Designing an antibody Fv against spore protein SP21

The surface that this antibody covers on bacterial spore protein SP21 combines an acidic stretch, short strands lying side by side, and a loop rich in arginine and proline. Nothing here is measured: every structure and every effect on binding comes from a computer model.

Target sequence: MRYRRLTYTYTVTTSLPPWETFARPSVPPTHAWRPDADVFETREAYTVIVDLAGVTEDEVELLLYPNALVVQGARRPPRQEADGVYHVAGIRYGPFRLEVGFASAVVAERVTAHLERGMLRIELPKVGGAR

Starting Fv: VH: EVKLHQSGAELVNPGASVKISCKAPGYSFKKSRIEWVKQRPGHGLEWIGEINLKNGKTNYNEKFKDKATFTADTSSNTAYMQLSSLTSDDSAVYYCAKLPIRYWGQGTTVTVSS VL: DIELTQSPSSMYASLGERVTITCKASQDIIEFINWFQQKPGKSPKTLIYHASRLADGVPSRFSGSGSGQDYSLIISSLEFEDMGIYYCLQNAHPPWTFGGGTKLELK

Co-folded model of the target and the binder:
Amino acid sequence: MRYRRLTYTYTVTTSLPPWETFARPSVPPTHAWRPDADVFETREAYTVIVDLAGVTEDEVELLLYPNALVVQGARRPPRQEADGVYHVAGIRYGPFRLEVGFASAVVAERVTAHLERGMLRIELPKVGGAR
Amino acid sequence: EVKLHQSGAELVNPGASVKISCKAPGYSFKKSRIEWVKQRPGHGLEWIGEINLKNGKTNYNEKFKDKATFTADTSSNTAYMQLSSLTSDDSAVYYCAKLPIRYWGQGTTVTVSS
Amino acid sequence: DIELTQSPSSMYASLGERVTITCKASQDIIEFINWFQQKPGKSPKTLIYHASRLADGVPSRFSGSGSGQDYSLIISSLEFEDMGIYYCLQNAHPPWTFGGGTKLELK
């Protein structure tokens, strides 16, 4: 058996209206920042790529809904000297959340994720997409 | 459901050492950090430090760096904390946990005889 | 080290009452705060992590809020099983530090 286990949670729920929730501009939680991401689609699968520079695997959660994916976690700031001062503080730290909706249902059991060099790559096979 | 299983209670003499184990059955141990926490009545909870099981890297609270030593055995999915030169101040319940603290061990009571 | 001032240190509350426990950090911890419940003779149980995220299996009457230095744990309608001691923990800056605890007793 050849799989990597990430520290993440899969949750299946029917409580989200996924297309309308994710297709409209949604208001993220007030205190969570939104990572940049790409969503790529083929006939067989979705690929989601999330820019999570500075985040480790054990700091990321994946929540999978019938037709949506939530990527959430937190990015910890670097250690700083107590007597230092920032001249520029543009990097977002603390809790983050990204919500991605899909038109096609995905096979939760076959979802894989890999975090390398700050980029989280998630593969989500579609129901009925593979032979 | 047992997520982290710790070794049993210890009654030890002053000046001795004790080694507490924390086993993480049923999932990948190598990608986790294990935190160690001390609890005494009247002193609340204190973070002792952590060990990263992927690379063996440790991070100690300065208060405990001369008291505690962390090791791990990835083949058995077990983390260890050794407490040395025990005194009555070391009598406590010791926990292992996974942060962001989702799973706590059941605790290991260490009693240092007077 | 970051000091967490947890208030109150103890309280009595009635079933169905809304309970608020606060945790004030000595500096900005960027929502790296976690809440635990501990019952006598038991290990702590995680309720809330990253300030507002509910841990799996925790009843929805528990919620967390706050930002910067000021954080709260809220129980919307107290139940008998909610008796125990509650702790906050910051894990923004090592060493990780705990609040002093809040003992919650039913009236």
């Amino acid at each position: 058996m050849r799989y990597r286990r990430l520290t993440y949670t899969y949750t299946v729920t029917t409580s989200l209206p996924p297309w309308e929730t994710f297709a409209r501009p949604s208001v993220p939680p007030t205190h969570a920042w939104r990572p940049d991401a790409d969503v790529f689609e083929t006939r067989e699968a979705y690929t989601v790529i999330v820019d999570l520079a500075g985040v480790t695997e054990d700091e990321v959660e994946l929540l999978l809904y019938p037709n949506a994916l939530v990527v959430q976690g937190a990015r910890r700031p670097p250690r700083q000297e107590a007597d230092g001062v920032y001249h520029v503080a543009g990097i977002r730290y603390g809790p983050f959340r990204l919500e991605v909706g899909f038109a096609s249902a995905v096979v939760a059991e076959r979802v894989t994720a890999h975090l390398e060099r700050g980029m989280l790559r998630i593969e989500l096979p579609k129901v009925g997409g593979a032979r | 459901e047992v997520k982290l299983h710790q070794s049993g209670a210890e009654l030890v003499n002053p000046g001795a050492s004790v080694k507490i184990s924390c086993k993480a059955p049923g999932y990948s141990f190598k990608k986790s950090r294990i935190e160690w926490v001390k609890q005494r009545p009247g002193h609340g909870l204190e973070w002792i430090g952590e060990i990263n099981l992927k690379n063996g890297k440790t991070n100690y609270n300065e208060k405990f760096k001369d008291k505690a030593t962390f090791t791990a055995d990835t083949s058995s999915n077990t983390a260890y904390m050794q407490l040395s030169s025990l005194t009555s101040d070391d009598s406590a319940v010791y926990y292992c946990a996974k942060l962001p603290i989702r799973y706590w061990g059941q605790g290991t009571t260490v009693t240092v005889s007077s | 080290d970051i000091e967490l001032t947890q208030s109150p240190s103890s309280m009595y509350a009635s079933l169905g009452e809304r309970v608020t426990i606060t945790c004030k950090a000595s500096q900005d911890i960027i929502e790296f705060i976690n809440w635990f419940q501990q019952k006598p003779g038991k290990s702590p149980k995680t309720l809330i992590y990253h300030a507002s995220r509910l841990a799996d299996g925790v009843p929805s009457r528990f919620s967390g809020s706050g930002s910067g230095q000021d954080y709260s744990l809220i129980i919307s309608s107290l139940e008998f099983e909610d008796m125990g001691i509650y702790y906050c923990l910051q894990n923004a800056h090592p060493p990780w530090t705990f609040g002093g605890g809040t003992k919650l007793e039913l009236k």

Residues are numbered sequentially along each chain, not by an antibody scheme. Binder residues are labelled heavy or light. At the start, heavy Arg33 and Arg102 form salt bridges with target Asp58 and Glu61, while the light chain covers target residues 72 to 77 and 93 to 96. Each design is made from, and compared with, the best so far, called the reference.

The first design has methionine in place of light Tyr49, and is predicted to be a far weaker hit than the reference. This framework tyrosine rests against target Glu61 and hydrogen-bonds to it. Methionine has no equivalent donor, and the model cannot place the antibody reliably.

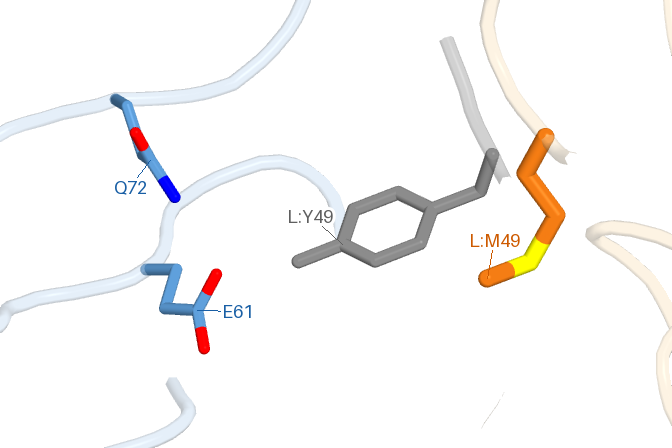
Methionine in place of light Tyr49, near target Glu61 and Gln72, with the old side chain gray, the new one orange and the target blue. In every panel, a dashed line is a polar contact in that particular model; a bond that most other predictions lack is treated as absent in the text.

For methionine in place of light Arg53, the computed verdict on binding is unfavorable. In CDR-L2, the arginine lies against target Gln72 and hydrogen-bonds to the backbone of Gly73 and Phe96. No dependable pose emerges with methionine, which perhaps offers too little polarity or surface to replace those contacts.

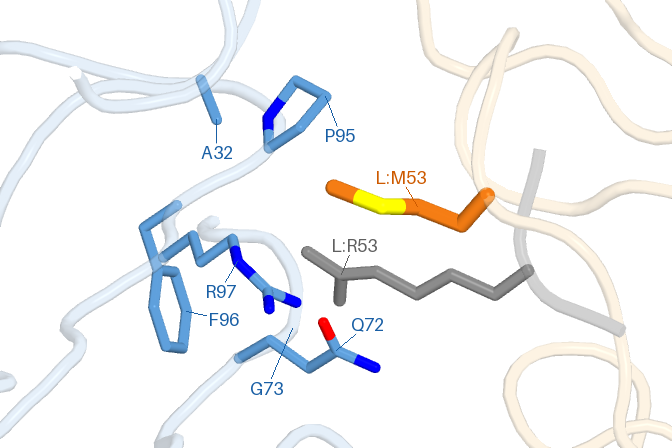
Methionine in place of light Arg53, near target Gln72, Gly73 and Phe96.

Lysine in place of heavy Arg33 leaves predicted binding on par with the reference. The CDR-H1 arginine pairs with target Asp58 but also sits near the like charge of target Arg76. The pose shifts, and lysine only grazes Asp58, so this salt bridge appears dispensable. Arginine stays.

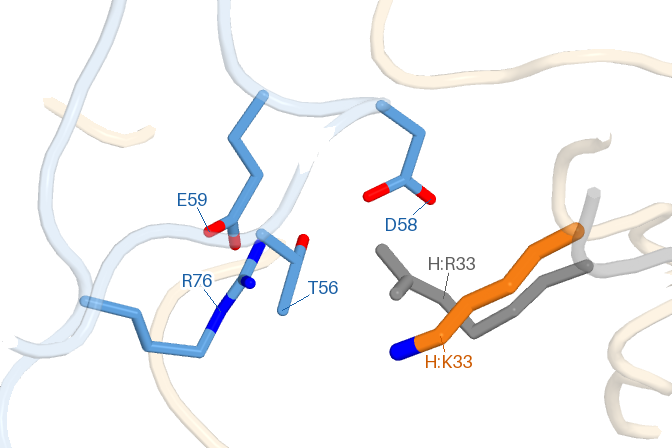
Lysine in place of heavy Arg33, near target Asp58 and Arg76.

The design with serine in place of light Phe32 is predicted to bind far more weakly. This CDR-L1 ring lies across target Ala74, Arg75, Arg76 and Gly94. Serine is too small to cover such a patch, which may be why the model finds no convincing complex.

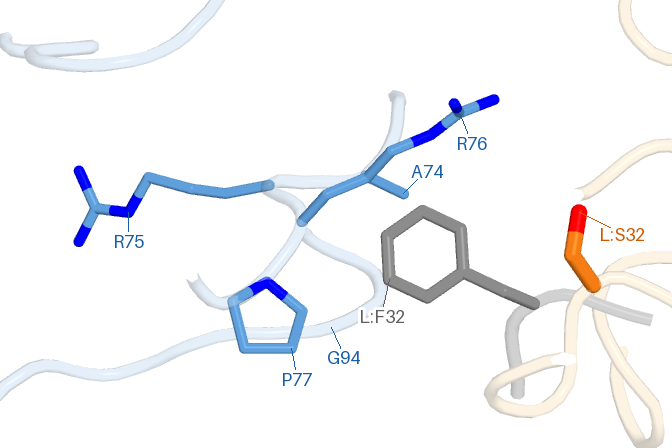
Serine in place of light Phe32, near target Ala74, Arg75, Arg76 and Gly94.

With phenylalanine in place of light Tyr49, the antibody is expected to prove a far inferior binder. The ring remains, yet the pose again becomes uncertain. Since only the hydroxyl is removed, its hydrogen bond to target Glu61 is probably what matters.

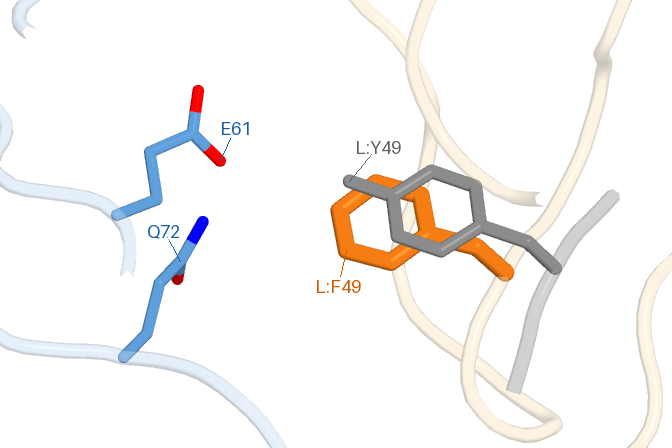
Phenylalanine in place of light Tyr49, near target Glu61 and Gln72.

Phenylalanine in place of heavy Pro100 gives a stronger predicted hit. The proline, in CDR-H3, makes no lasting contact with the target, whereas the ring reaches target Glu59 and Arg76. The pose shifts, and heavy Arg33 no longer crowds Arg76. Added packing and reduced repulsion may both help. This design becomes the reference.

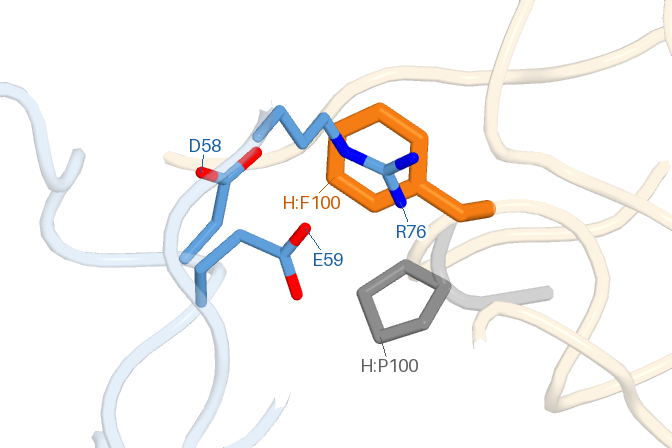
Phenylalanine in place of heavy Pro100, near target Asp58, Glu59 and Arg76.

For leucine in place of light Tyr49, the modelled verdict is strongly unfavorable. Like methionine and phenylalanine, leucine cannot hydrogen-bond to target Glu61, and it too yields no reliable pose. Hydrophobic bulk alone seems insufficient beside this carboxylate.

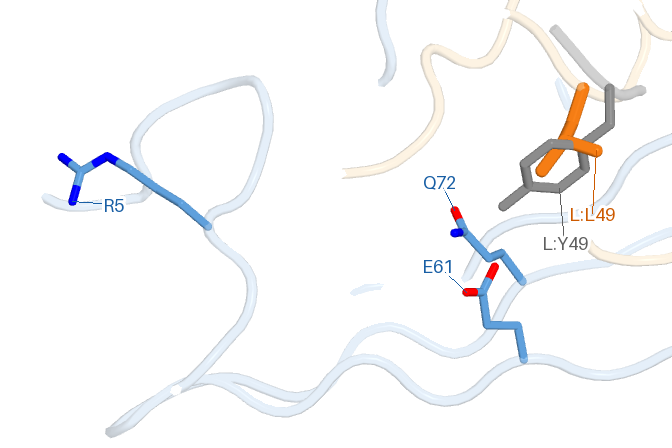
Leucine in place of light Tyr49, near target Glu61 and Gln72.

Aspartate in place of heavy Ser32 is expected to make a poorer binder. Neither residue holds a steady contact with the target from this CDR-H1 position, so contacts do not explain the result. An added negative charge may be unwelcome in a loop facing the acidic stretch.

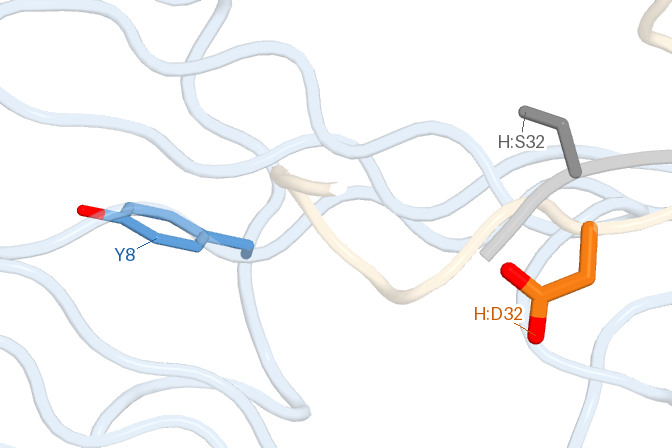
Aspartate in place of heavy Ser32, near target Tyr8.

The design with proline in place of light His50 is predicted to bind more weakly. The CDR-L2 histidine lies against target Gly73, Ala74 and Pro95, and proline keeps none of these contacts. Light Asp56 also loses a salt bridge to target Arg5. Light Ala51 now meets Pro95, and heavy Arg33 gains hydrogen bonds to target Thr56 and Asp58, but these apparently do not compensate.

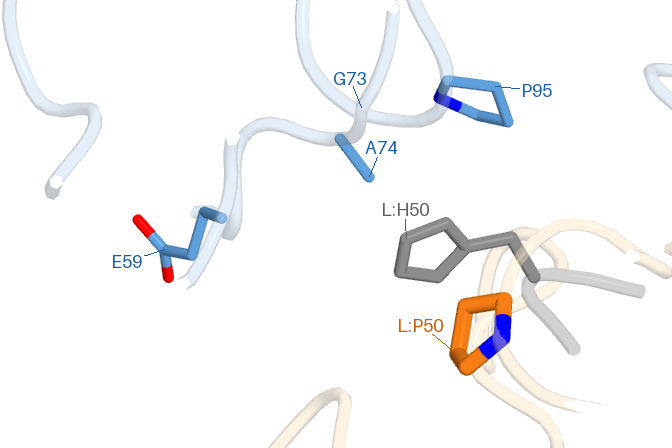
Proline in place of light His50, near target Gly73, Ala74 and Pro95.

With leucine in place of light Ala92, the antibody is expected to prove a superior binder. Alanine in CDR-L3 only brushes target Arg76, while the longer leucine settles against Pro77. This nonpolar pairing seems to outweigh the loss of light Asp56's bonds to target Tyr3 and Arg5, and heavy Arg102 also moves clear of the like charge of Arg5. The mutation joins heavy Phe100 in the reference.

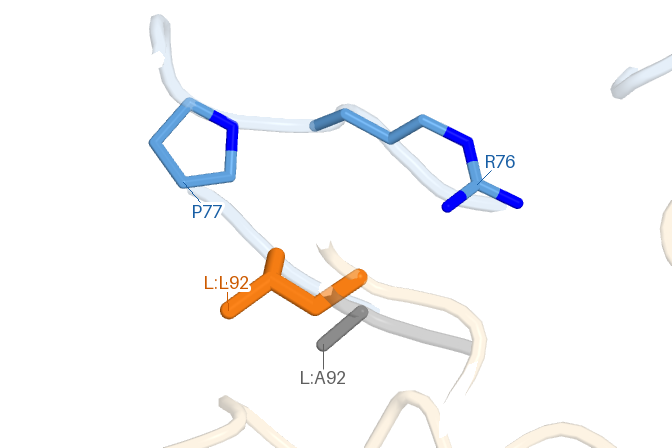
Leucine in place of light Ala92, near target Arg76 and Pro77.

Lysine in place of heavy Phe29 produces a stronger hit in the model. Neither side chain steadily touches the target, but the pose shifts and the neighbors in CDR-H1 engage. Heavy Lys30 rests on target Glu57, and heavy Lys31 hydrogen-bonds to the backbone of Glu57 and Val60. The benefit is therefore probably indirect, perhaps through a change in how the loop sits. This mutation is also carried forward.

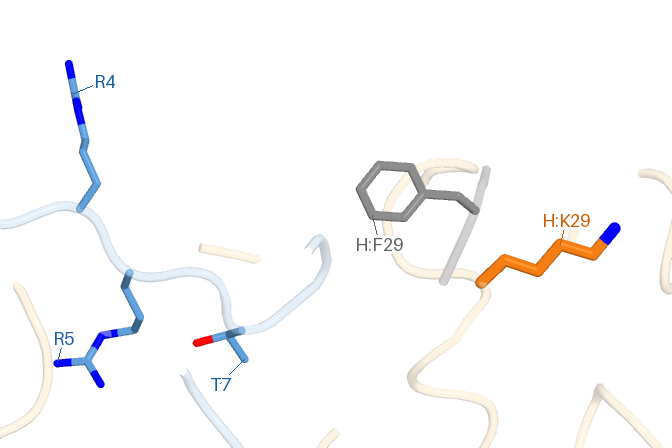
Lysine in place of heavy Phe29, near target Arg4, Arg5 and Thr7.

For leucine in place of heavy Ser28, the predicted verdict is unfavorable. The CDR-H1 serine has no steady partner, and leucine gains only a glancing contact with target Thr7. Meanwhile heavy Leu99 loses its packing against target Asp58, and heavy Arg33 again approaches target Arg76. Those changes plausibly cost more than the new contact provides.

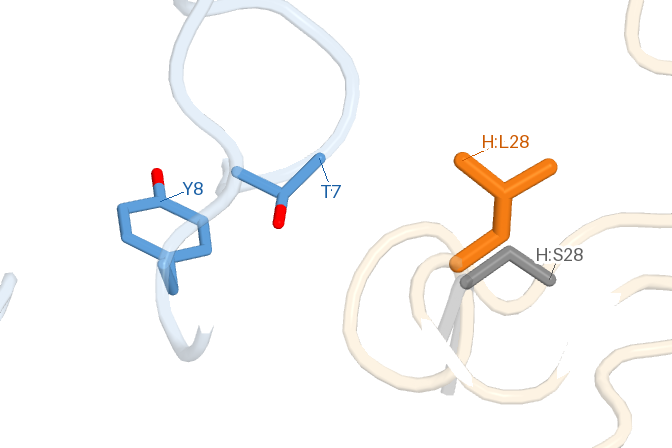
Leucine in place of heavy Ser28, near target Thr7 and Tyr8.

Lysine in place of light Asn91 is computed to give a poorer binder. The backbone hydrogen bond from this CDR-L3 position to target Arg76 survives, but heavy Lys30, Ser32 and Leu99 lose contacts with target Glu57 and Asp58. A longer, positive side chain beside Arg76 may disturb the fit of the heavy chain.

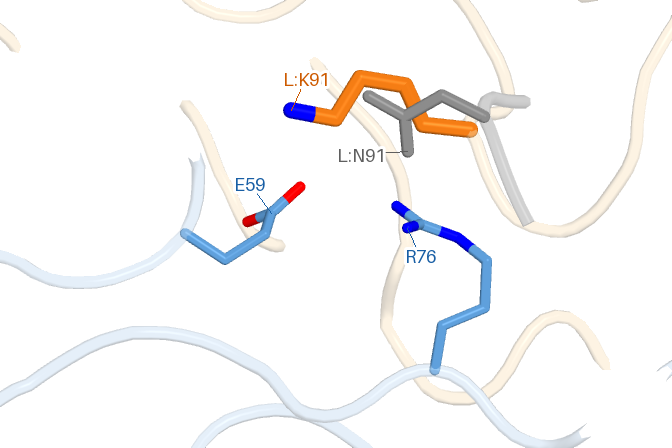
Lysine in place of light Asn91, near target Glu59 and Arg76.

The design with tryptophan in place of light Arg53 is predicted to bind about as well as the reference. Arginine's hydrogen bonds to the target backbone disappear, but the indole spreads over Gln72, Gly73, Pro95 and Phe96. Light His50 loses contact with Gly73, and heavy Leu99 with target Asp58. Broad aromatic packing seems able to stand in for the hydrogen bonds where methionine does not. The reference keeps arginine.

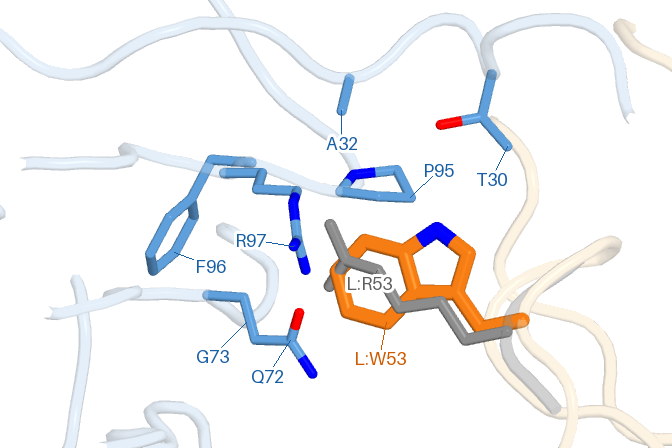
Tryptophan in place of light Arg53, near target Gln72, Gly73, Pro95 and Phe96.

With tyrosine in place of light Phe32, the antibody is expected to prove an inferior binder. Tyrosine still covers target Ala74 and Arg76 and adds hydrogen bonds to the backbone of Arg75 and Arg76, but it leaves Gly94. The pose shifts: heavy Lys30 gains a salt bridge to target Glu57 and light Ile30 meets target Tyr93, while heavy Leu99 and light His50 part from Asp58 and Gly73, respectively. Accommodating the hydroxyl seems to cost more in packing than the new bonds return.

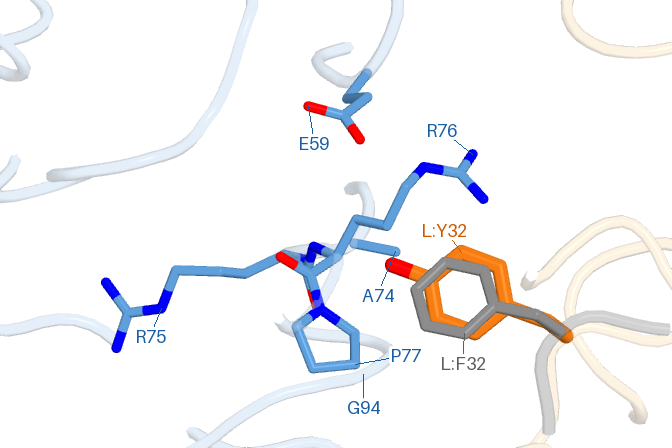
Tyrosine in place of light Phe32, near target Ala74, Arg75, Arg76 and Gly94.

Asparagine in place of light Leu54 gives a weaker predicted hit. Neither residue has a steady target contact from this CDR-L2 position. Heavy Lys30 and Leu99 lose their packing against target Glu57 and Asp58, although the contacts do not reveal how the mutation causes this.

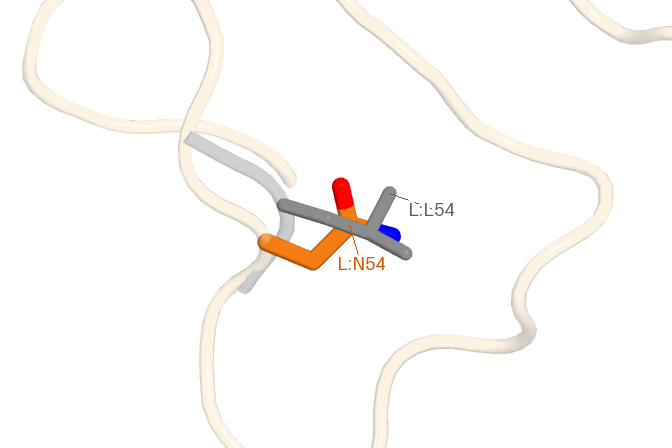
Asparagine in place of light Leu54, with no target residue close enough to be drawn.

The best design overall carries heavy Phe100, light Leu92 and heavy Lys29. It is predicted to bind far better than the starting Fv, with moderate confidence in the modelled interface.

Final Fv: VH: EVKLHQSGAELVNPGASVKISCKAPGYSKKKSRIEWVKQRPGHGLEWIGEINLKNGKTNYNEKFKDKATFTADTSSNTAYMQLSSLTSDDSAVYYCAKLFIRYWGQGTTVTVSS VL: DIELTQSPSSMYASLGERVTITCKASQDIIEFINWFQQKPGKSPKTLIYHASRLADGVPSRFSGSGSGQDYSLIISSLEFEDMGIYYCLQNLHPPWTFGGGTKLELK

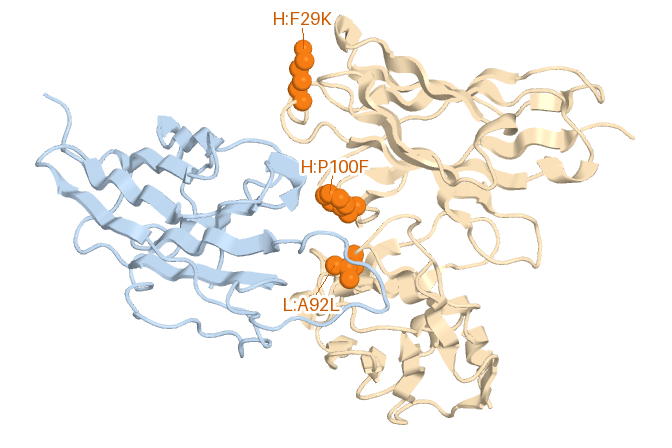
The final complex, with the target pale blue, the binder pale orange and the side chains that differ from the start as orange spheres.

Against this target, the predictions most clearly favor tyrosine at light 49, donating a hydrogen bond to target Glu61, and phenylalanine at light 32, covering target Ala74, Arg76 and Gly94. Beside them, they favor histidine at light 50 and a large side chain, arginine or tryptophan, at light 53. Packing improves with an aromatic ring at heavy 100 against target Glu59 and Arg76, and with leucine at light 92 against target Pro77. The acidic stretch from target Glu57 to Glu61 is best met by basic partners: heavy Lys30, Lys31, Arg102, and arginine or lysine at heavy 33, with Lys29 apparently helping indirectly.

The predictions disfavor removing the hydroxyl at light 49, shrinking light 32 or adding a hydroxyl to it, proline at light 50, methionine at light 53, lysine at light 91 and aspartate at heavy 32. They also argue for leaving heavy Ser28 and light Leu54 alone, since the replacements tried there loosen the heavy chain's modelled hold on the acidic stretch.